Tuning a minibinder against a Capnocytophaga NTF2 fold protein

The target was an NTF2 fold domain-containing protein from Capnocytophaga.

Target sequence: MKKNANKHKKELARIADERLFLGKEYAESILKEVLTKNKTHNLLSRDEFQIIPDEKILLEVIEPILFKHYPKSVIEEQKPYEIHDFEQYFVVNGTLPMGIRGGTFEIIVRKKDAQILKLSHSR

Starting binder: MTREEYYEYFSQFPEEELREILKRAFPEGNAEDEDREDMKIFLAAAYSDEEDNPEAYEAIKEYLEEKEQ

Structure prediction before any mutation:
């Protein structure tokens, strides 16, 4: 009878959808471990690893941040961005056509760990 | 109203008032250090485009409605 097989299959699908949440106490323990030891199972400990290795990832990281702090259309009108690669850092600024009023954004990001060293908008 | 028309509308506000509106529209921004020209540009951009700036649009609208009372 297919009825029993279908019921079993439905139960396995339900079990597969259940998630094991590790909870806040586990999250706190791994946070404390990182803050005191900083070396276990961490990609950042590898010399060659970079969180932001290229312009594609850079833009995917910085644009949501820029749009949160400035009007999206203002930032998008500053394309093309100037992107400068200084080995360990990206320096990015918006651009405007000559004669257009207003300032541009500036953002400086460390490639290794995505630390934002500067976020501003000025002339 | 067009974005340029809103820009001219906000050009009539004192700088301190522009900064207050901007703090409400972009609370995570840096309104304290923005110059007058950028404040007008930001407010005009946000108020002309509710779809892309829904929270900022509502904050500006609420401020202006309060002012009219």
């Amino acid at each position: 009878m297919k009825k029993n097989a279908n019921k079993h299959k439905k139960e396995l699908a339900r079990i597969a959808d259940e998630r094991l949440f590790l909870g806040k106490e586990y999250a706190e323990s791994i946070l404390k471990e990182v803050l005191t030891k900083n070396k276990t199972h961490n990609l950042l400990s590898r010399d060659e690893f970079q969180i932001i290795p290229d312009e594609k990832i850079l833009l995917e990281v910085i644009e949501p941040i820029l749009f949160k702090h400035y009007p999206k259309s203002v930032i998008e009108e500053q394309k093309p961005y100037e992107i400068h690669d200084f080995e360990q850092y990206f320096v990015v600024n918006g651009t405007l056509p000559m004669g257009i009023r207003g300032g541009t954004f500036e953002i400086i990001v460390r490639k290794k760990d995505a630390q934002i060293l500067k976020l501003s908008h000025s002339r | 109203m067009t974005r340029e028309e809103y820009y001219e509308y906000f050009s009539q506000f004192p700088e301190e008032e522009l900064r207050e509106i901007l703090k409400r529209a972009f609370p995570e921004g840096n309104a304290e250090d923005e110059d007058r020209e950028d404040m007008k540009i930001f407010l005009a951009a946000a108020y002309s485009d509710e779809e892309d700036n829904p929270e900022a649009y509502e904050a500006i609208k609420e401020y202006l409605e309060e002012k009219e009372q």

Every structure here, and every verdict on binding, was computed rather than measured.

We began with Glu4→Val, in the binder's first helix, where the glutamate formed a salt bridge with the target's Arg101. Predicted affinity was lower, and the variant had no reliable binding pose. Valine cannot pair with a positive charge, which may explain the loss.

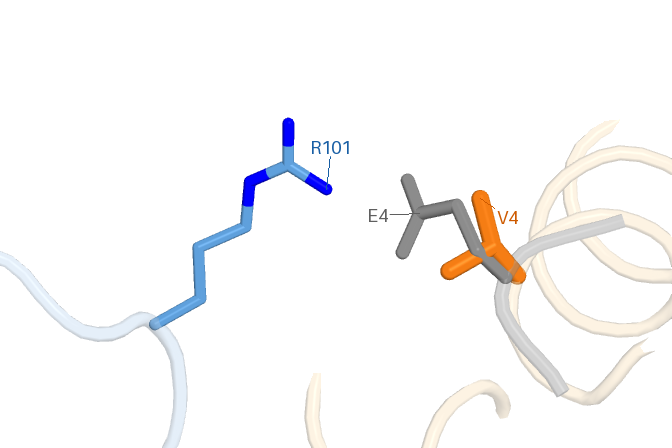
Glu4→Val beside target Arg101, with the old side chain gray, the new one orange and target residues blue. The close-ups each come from a single predicted structure, whose polar contacts are dashed; only those that persist from model to model count as bonds in the text.

Round two combined Arg3→Tyr + Glu8→Asp + Asp38→His + Ala45→Trp. In the first helix, Arg3 bonded to the target's Ser73 and Glu77, while Glu8 had no steady partner. In the third, Asp38 hydrogen-bonded to target His121 and the Gly103 backbone, and Ala45 rested on target Pro71. The set was predicted to destabilize the complex severely. With no trustworthy pose, lost polar bonds and crowding by tryptophan both remained possible causes.

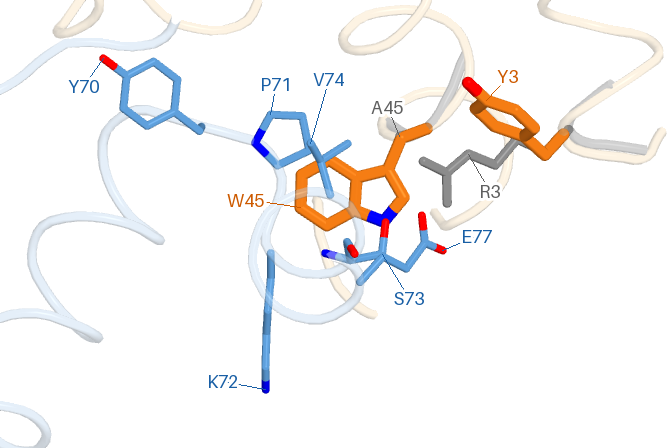
Ala45→Trp and Arg3→Tyr, overlaid on the earlier pose, near target Pro71, Ser73 and Glu77.

Next came two loop substitutions, Gly29→Ala + Glu34→Tyr. The glycine grazed the target's His69, and the glutamate its Tyr70 and His121. Predicted affinity came out lower. The binder's placement was uncertain, and such faint original contacts offered little explanation.

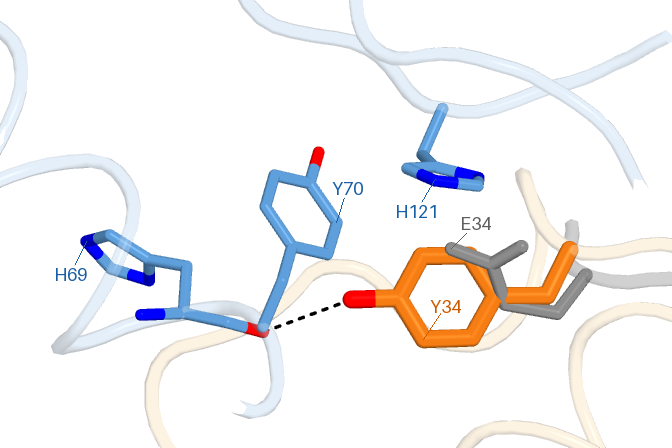
Glu34→Tyr with target His69, Tyr70 and His121.

Round four tried Arg3→His + Glu37→Trp + Asp52→Trp + Asn53→Leu. Arg3 held the target's Ser73 and Glu77, and Glu37, in the third helix, lay against its Arg101. In a later loop, Asp52 brushed target Lys72, and Asn53 brushed Pro71 and Lys72. Predicted affinity was much lower, with no dependable pose. Large hydrophobic groups may have suited these charged surroundings poorly, though no single substitution could be blamed.

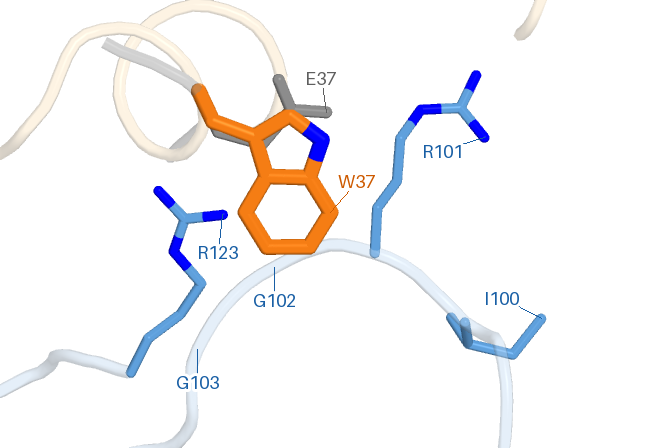
Glu37→Trp, overlaid on the earlier pose, near target Arg101 and Arg123.

With Glu4→Thr + Glu34→Lys, we changed the salt-bridge partner of target Arg101 and the loop residue skimming target Tyr70 and His121. The pair was predicted to destabilize the complex, and its geometry was unresolved. Removing two acids and adding a base plausibly worked against a surface bearing arginines.

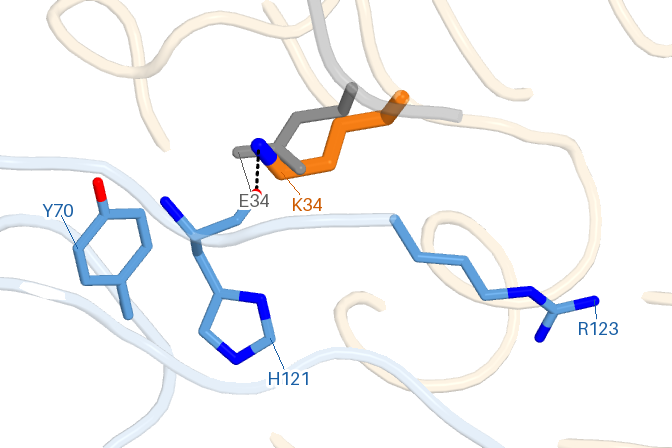
Glu34→Lys with target Tyr70, His121 and Arg123.

Round six was Ile41→Tyr + Phe42→Gln + Asn53→Arg + Glu55→Ile. From the third helix, Ile41 leaned on the target's Arg101, and Phe42 nestled among its Tyr70, Pro71, Val74 and His121. Asn53 lightly touched target Pro71 and Lys72, as Glu55, in the fourth helix, did Lys68. Predicted affinity was far lower, and no convincing pose emerged. Putting polar glutamine into a largely hydrophobic patch was one likely cost.

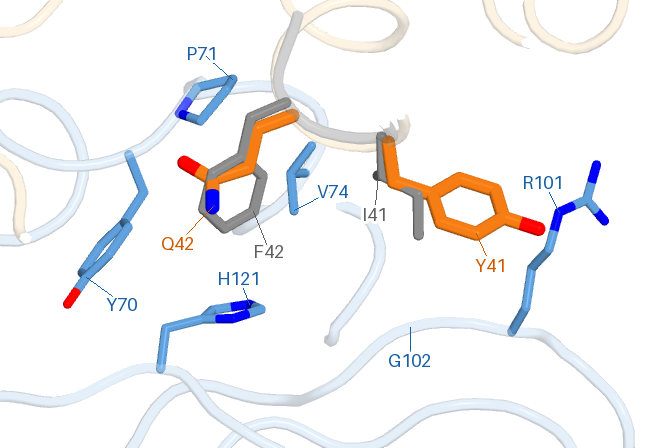
Phe42→Gln and Ile41→Tyr, overlaid on the earlier pose, near target Tyr70, Pro71, Val74, Arg101 and His121.

Then we had Glu28→Gly + Glu34→Tyr + Lys40→Ala + Tyr63→Phe. Glu28, in a loop, lay against target Lys68 and made a backbone hydrogen bond with His69. Glu34 skimmed target Tyr70 and His121, while Lys40 and Tyr63, both helical, had no regular partners. This combination was predicted to stabilize the complex, and it became the working design.

Tyr34 now packed against target His121, while the other new residues made no lasting contact. The binder's Phe26 reached target His69, its Glu37 and Asp38 gained salt bridges to target Arg123, and Asp38 gave up its earlier hydrogen bonds. The aromatic contact may have helped, but Tyr34 had also appeared in round three, so the credit belonged to the set.

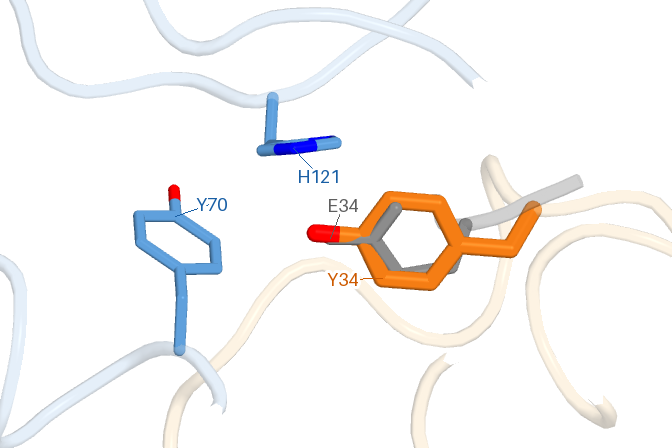
Glu34→Tyr with target Tyr70 and His121.

Round eight made two conservative substitutions, Arg3→Lys + Phe42→Tyr, at the partner of target Ser73 and Glu77 and at the ring seated among target Tyr70, Pro71, Val74 and His121. Predicted affinity was sharply lower, and the binder could not be placed with confidence. Keeping a positive charge and an aromatic ring was apparently not enough.

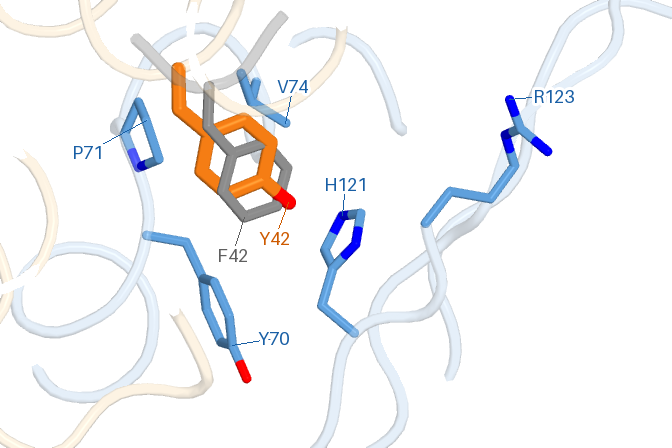
Phe42→Tyr with target Tyr70, Pro71, Val74 and His121.

Arg3→Asn then came on its own, replacing the arginine that hydrogen-bonded to target Ser73 and formed a salt bridge with Glu77. It was predicted to destabilize the complex greatly. No reliable pose resulted, but here the substitution was isolated. Asparagine is short and neutral, so it probably could not replace arginine's reach and charge.

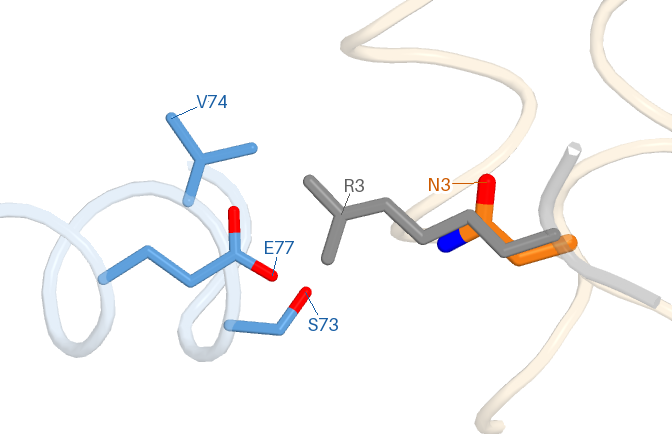
Arg3→Asn with target Ser73, Val74 and Glu77.

Round ten brought Arg3→Glu + Phe26→Tyr + Tyr34→Met + Asp38→Asn. Arg3 engaged the target's Ser73 and Glu77, the loop residue Phe26 covered its His69, Tyr70 and Pro71, Tyr34 met its His121, and Asp38 paired with its Arg123. Predicted affinity ended up much lower, without a credible pose. An acid facing target Glu77 would be expected to repel, although the other substitutions could have contributed.

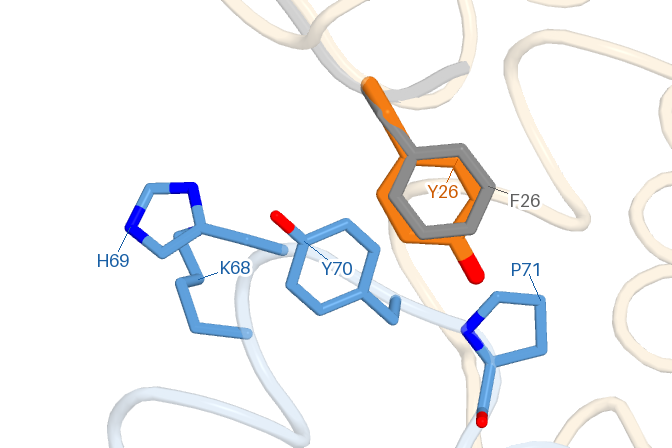
Phe26→Tyr with target His69, Tyr70 and Pro71.

We moved to Glu37→Arg + Asn53→Leu. In the working design, Glu37 formed salt bridges with the target's Arg101 and Arg123. Asn53 rested on target Pro71 and hydrogen-bonded to the backbone of Phe67, Tyr70 and Lys72. The pair was predicted to be strongly destabilizing, leaving the pose in doubt. Either change could have done it, since one put a positive charge among arginines and the other removed a hydrogen-bonding amide.

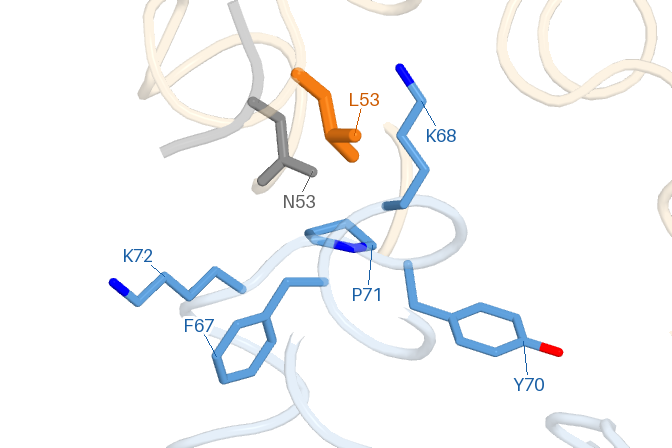
Asn53→Leu with target Phe67, Tyr70, Pro71 and Lys72.

Round twelve was Asp38→Glu + Asp52→Asn, altering the salt-bridge partner of target Arg123 and a residue lying against target Lys72. Predicted affinity was lower. No firm pose was available to show whether the longer acid or the lost charge mattered more.

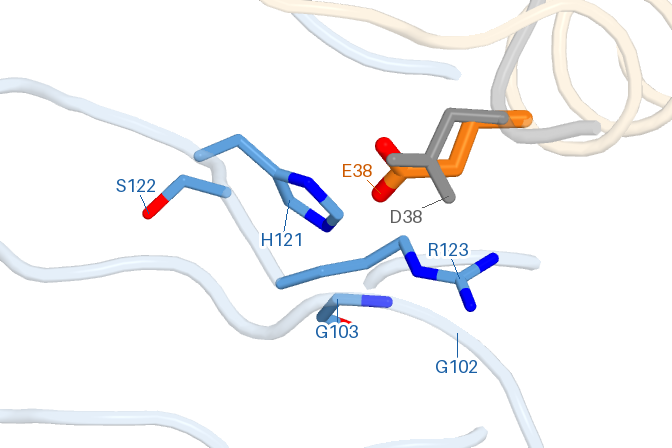
Asp38→Glu with target Gly103, His121 and Arg123.

Asp38→Thr followed, exchanging that same partner of target Arg123 for a small, neutral side chain. Predicted affinity was much higher, and the threonine joined the working design. It packed against Arg123 and hydrogen-bonded to its backbone. The binder's Tyr34 also settled against Arg123, and its Asp35 gained a backbone-to-backbone hydrogen bond there. Threonine's compact shape and hydroxyl seemed to let the target's terminal residue fit closely, which apparently outweighed the lost salt bridge.

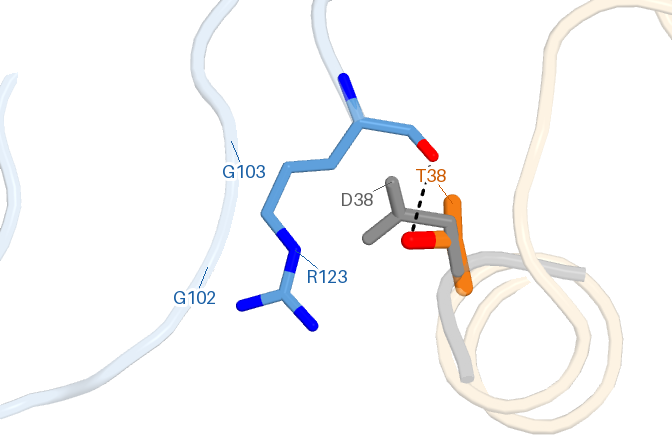
Asp38→Thr with target Gly102, Gly103 and Arg123.

Round fourteen tested Gly29→Ala alone, at a loop position that by now had no steady contact with the target. It was predicted to destabilize the complex markedly. The alanine only grazed target His69, and the binder's Asn53 lost its packing on target Pro71. Perhaps this loop, as it stood, needed glycine's backbone freedom, though the contacts hardly explained so large an effect.

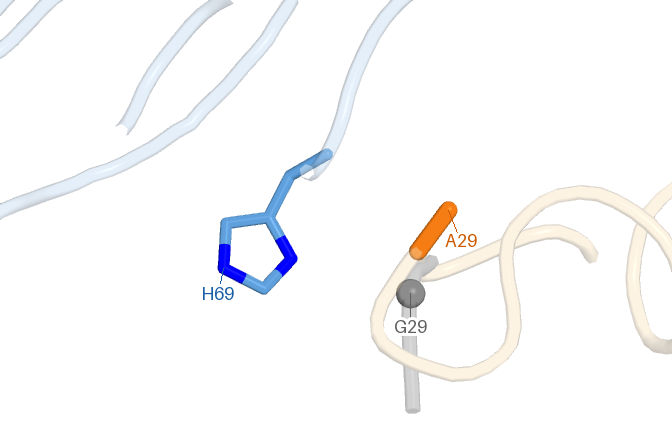
Gly29→Ala beside target His69.

Arg3→Lys + Phe42→Tyr then returned, now with Thr38 present. Arg3 still held target Ser73 and Glu77, and Phe42 still sat among target Tyr70, Pro71, Val74 and His121. Predicted affinity was far lower. Lysine kept the arginine's partners. Tyr42 kept Pro71 and Val74 and hydrogen-bonded to His121, but no longer packed on that residue or Tyr70, and the binder's Asp35 lost its backbone bond to target Arg123. The hydroxyl may have displaced the ring, although lysine's share could not be separated.

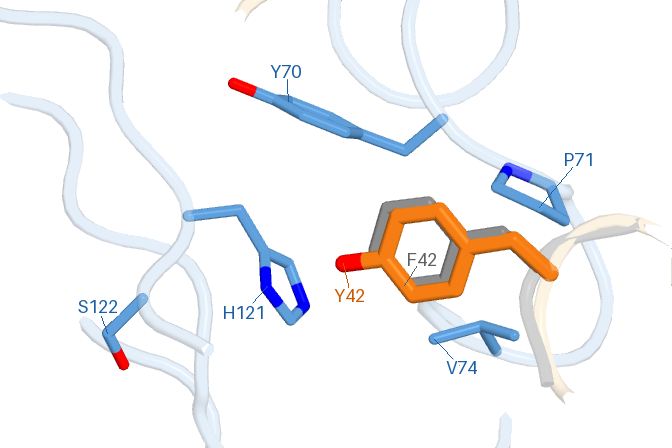
Phe42→Tyr with target Tyr70, Pro71, Val74 and His121.

Round sixteen combined Tyr34→Glu + Thr38→Tyr + Ala46→Val + Asn53→Met. Tyr34 and Thr38 both pressed on the target's Arg123, with Tyr34 also on His121. Ala46, in the third helix, just reached target Pro71, and Asn53 bonded to the backbone around it. The set was predicted to destabilize the complex heavily and gave no clear pose. Disturbing the Arg123 cluster and those backbone bonds together was probably too much.

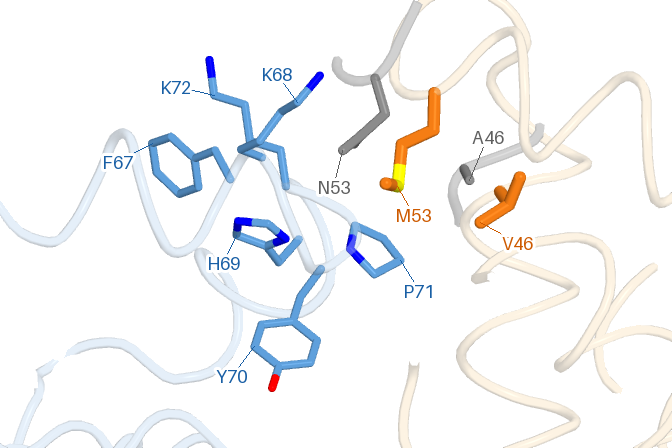
Asn53→Met and Ala46→Val with the target stretch from Phe67 to Lys72.

Next was Phe42→Met + Glu55→Gln, changing the ring in the target's hydrophobic patch and a glutamate now salt-bridged to target Lys68. Predicted affinity was substantially lower. Methionine retained target Pro71 and His121 but missed Tyr70 and Val74, and glutamine offered Lys68 only a hydrogen bond. Thinner packing and weaker charge attraction were both plausible causes.

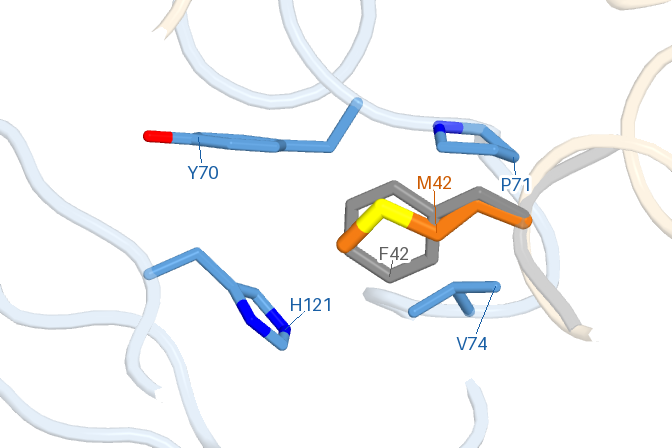
Phe42→Met with target Tyr70, Pro71, Val74 and His121.

In round eighteen, Asp52→Asn stood alone, at the loop residue lying against target Lys72. Predicted affinity was much lower. Asparagine still touched Lys72, but the binder's neighboring Asn53 lost its packing on target Pro71 and its bonds to the Phe67 and Tyr70 backbone. The aspartate's charge seemed to help position this loop, which would also fit round twelve.

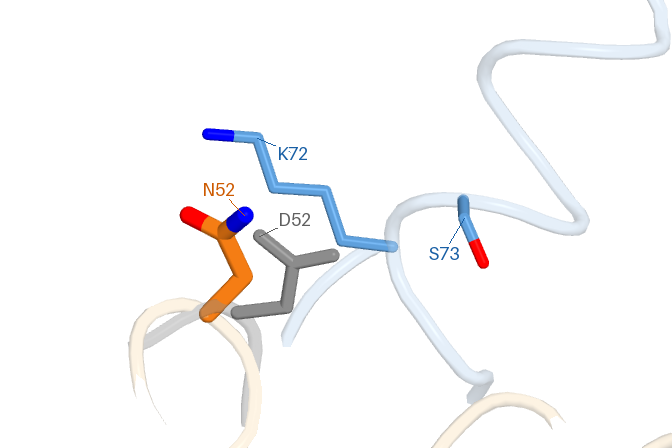
Asp52→Asn with target Lys72 and Ser73.

Round nineteen paired Gly29→Ala + Asn30→Gly, at adjacent loop positions with no steady target contacts. The pair was predicted to stabilize the complex and was adopted. Ala29 now packed against target His69, while Gly30 had no regular partner. Since alanine alone had fared badly in the same background, the neighboring glycine probably supplied the flexibility needed to seat it. Gly30 was never tried by itself.

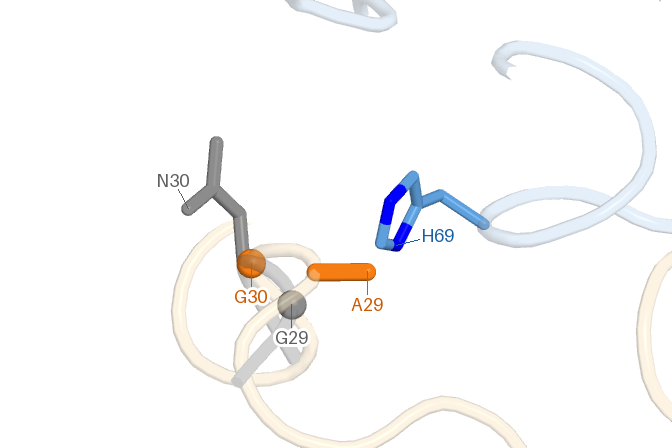
Gly29→Ala + Asn30→Gly beside target His69.

That made the best design overall, with a confidently modelled interface and predicted affinity far higher than at the start. It carried Glu28→Gly + Gly29→Ala + Asn30→Gly + Glu34→Tyr + Asp38→Thr + Lys40→Ala + Tyr63→Phe.

Final binder: MTREEYYEYFSQFPEEELREILKRAFPGAGAEDYDRETMAIFLAAAYSDEEDNPEAYEAIKEFLEEKEQ

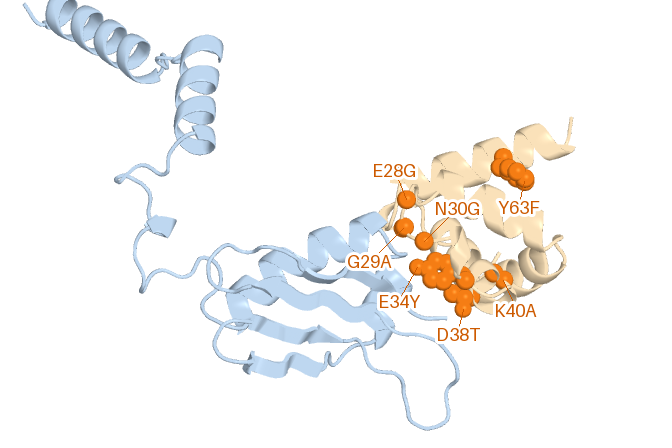
The whole final complex, with the target pale blue, the binder pale orange and side chains that differ from the start as orange spheres.

So what did this target want? The predictions favored hydrophobic cover around its Pro71, supplied by the binder's Phe26, Phe42 and small Ala45, with Ala29 against target His69 when Gly30 followed it. At target Arg123 they favored a close fit: aromatic Tyr34, the salt bridge and backbone bond of Asp35, and above all compact Thr38 in place of an acid. Around these, they favored long, positive Arg3 for target Ser73 and Glu77, acidic Asp52 and Glu55 near target Lys72 and Lys68, and the amide of Asn53 for the target's backbone.

The clearest things to avoid, each tested alone, were asparagine at binder position 3 or 52 and alanine at 29 without the glycine after it. Valine at 4 was also unfavorable in the starting design. Replacing Phe42 or Asn53 always came with lower predicted affinity, but only in combinations, so the case for keeping them rested partly on their modelled contacts.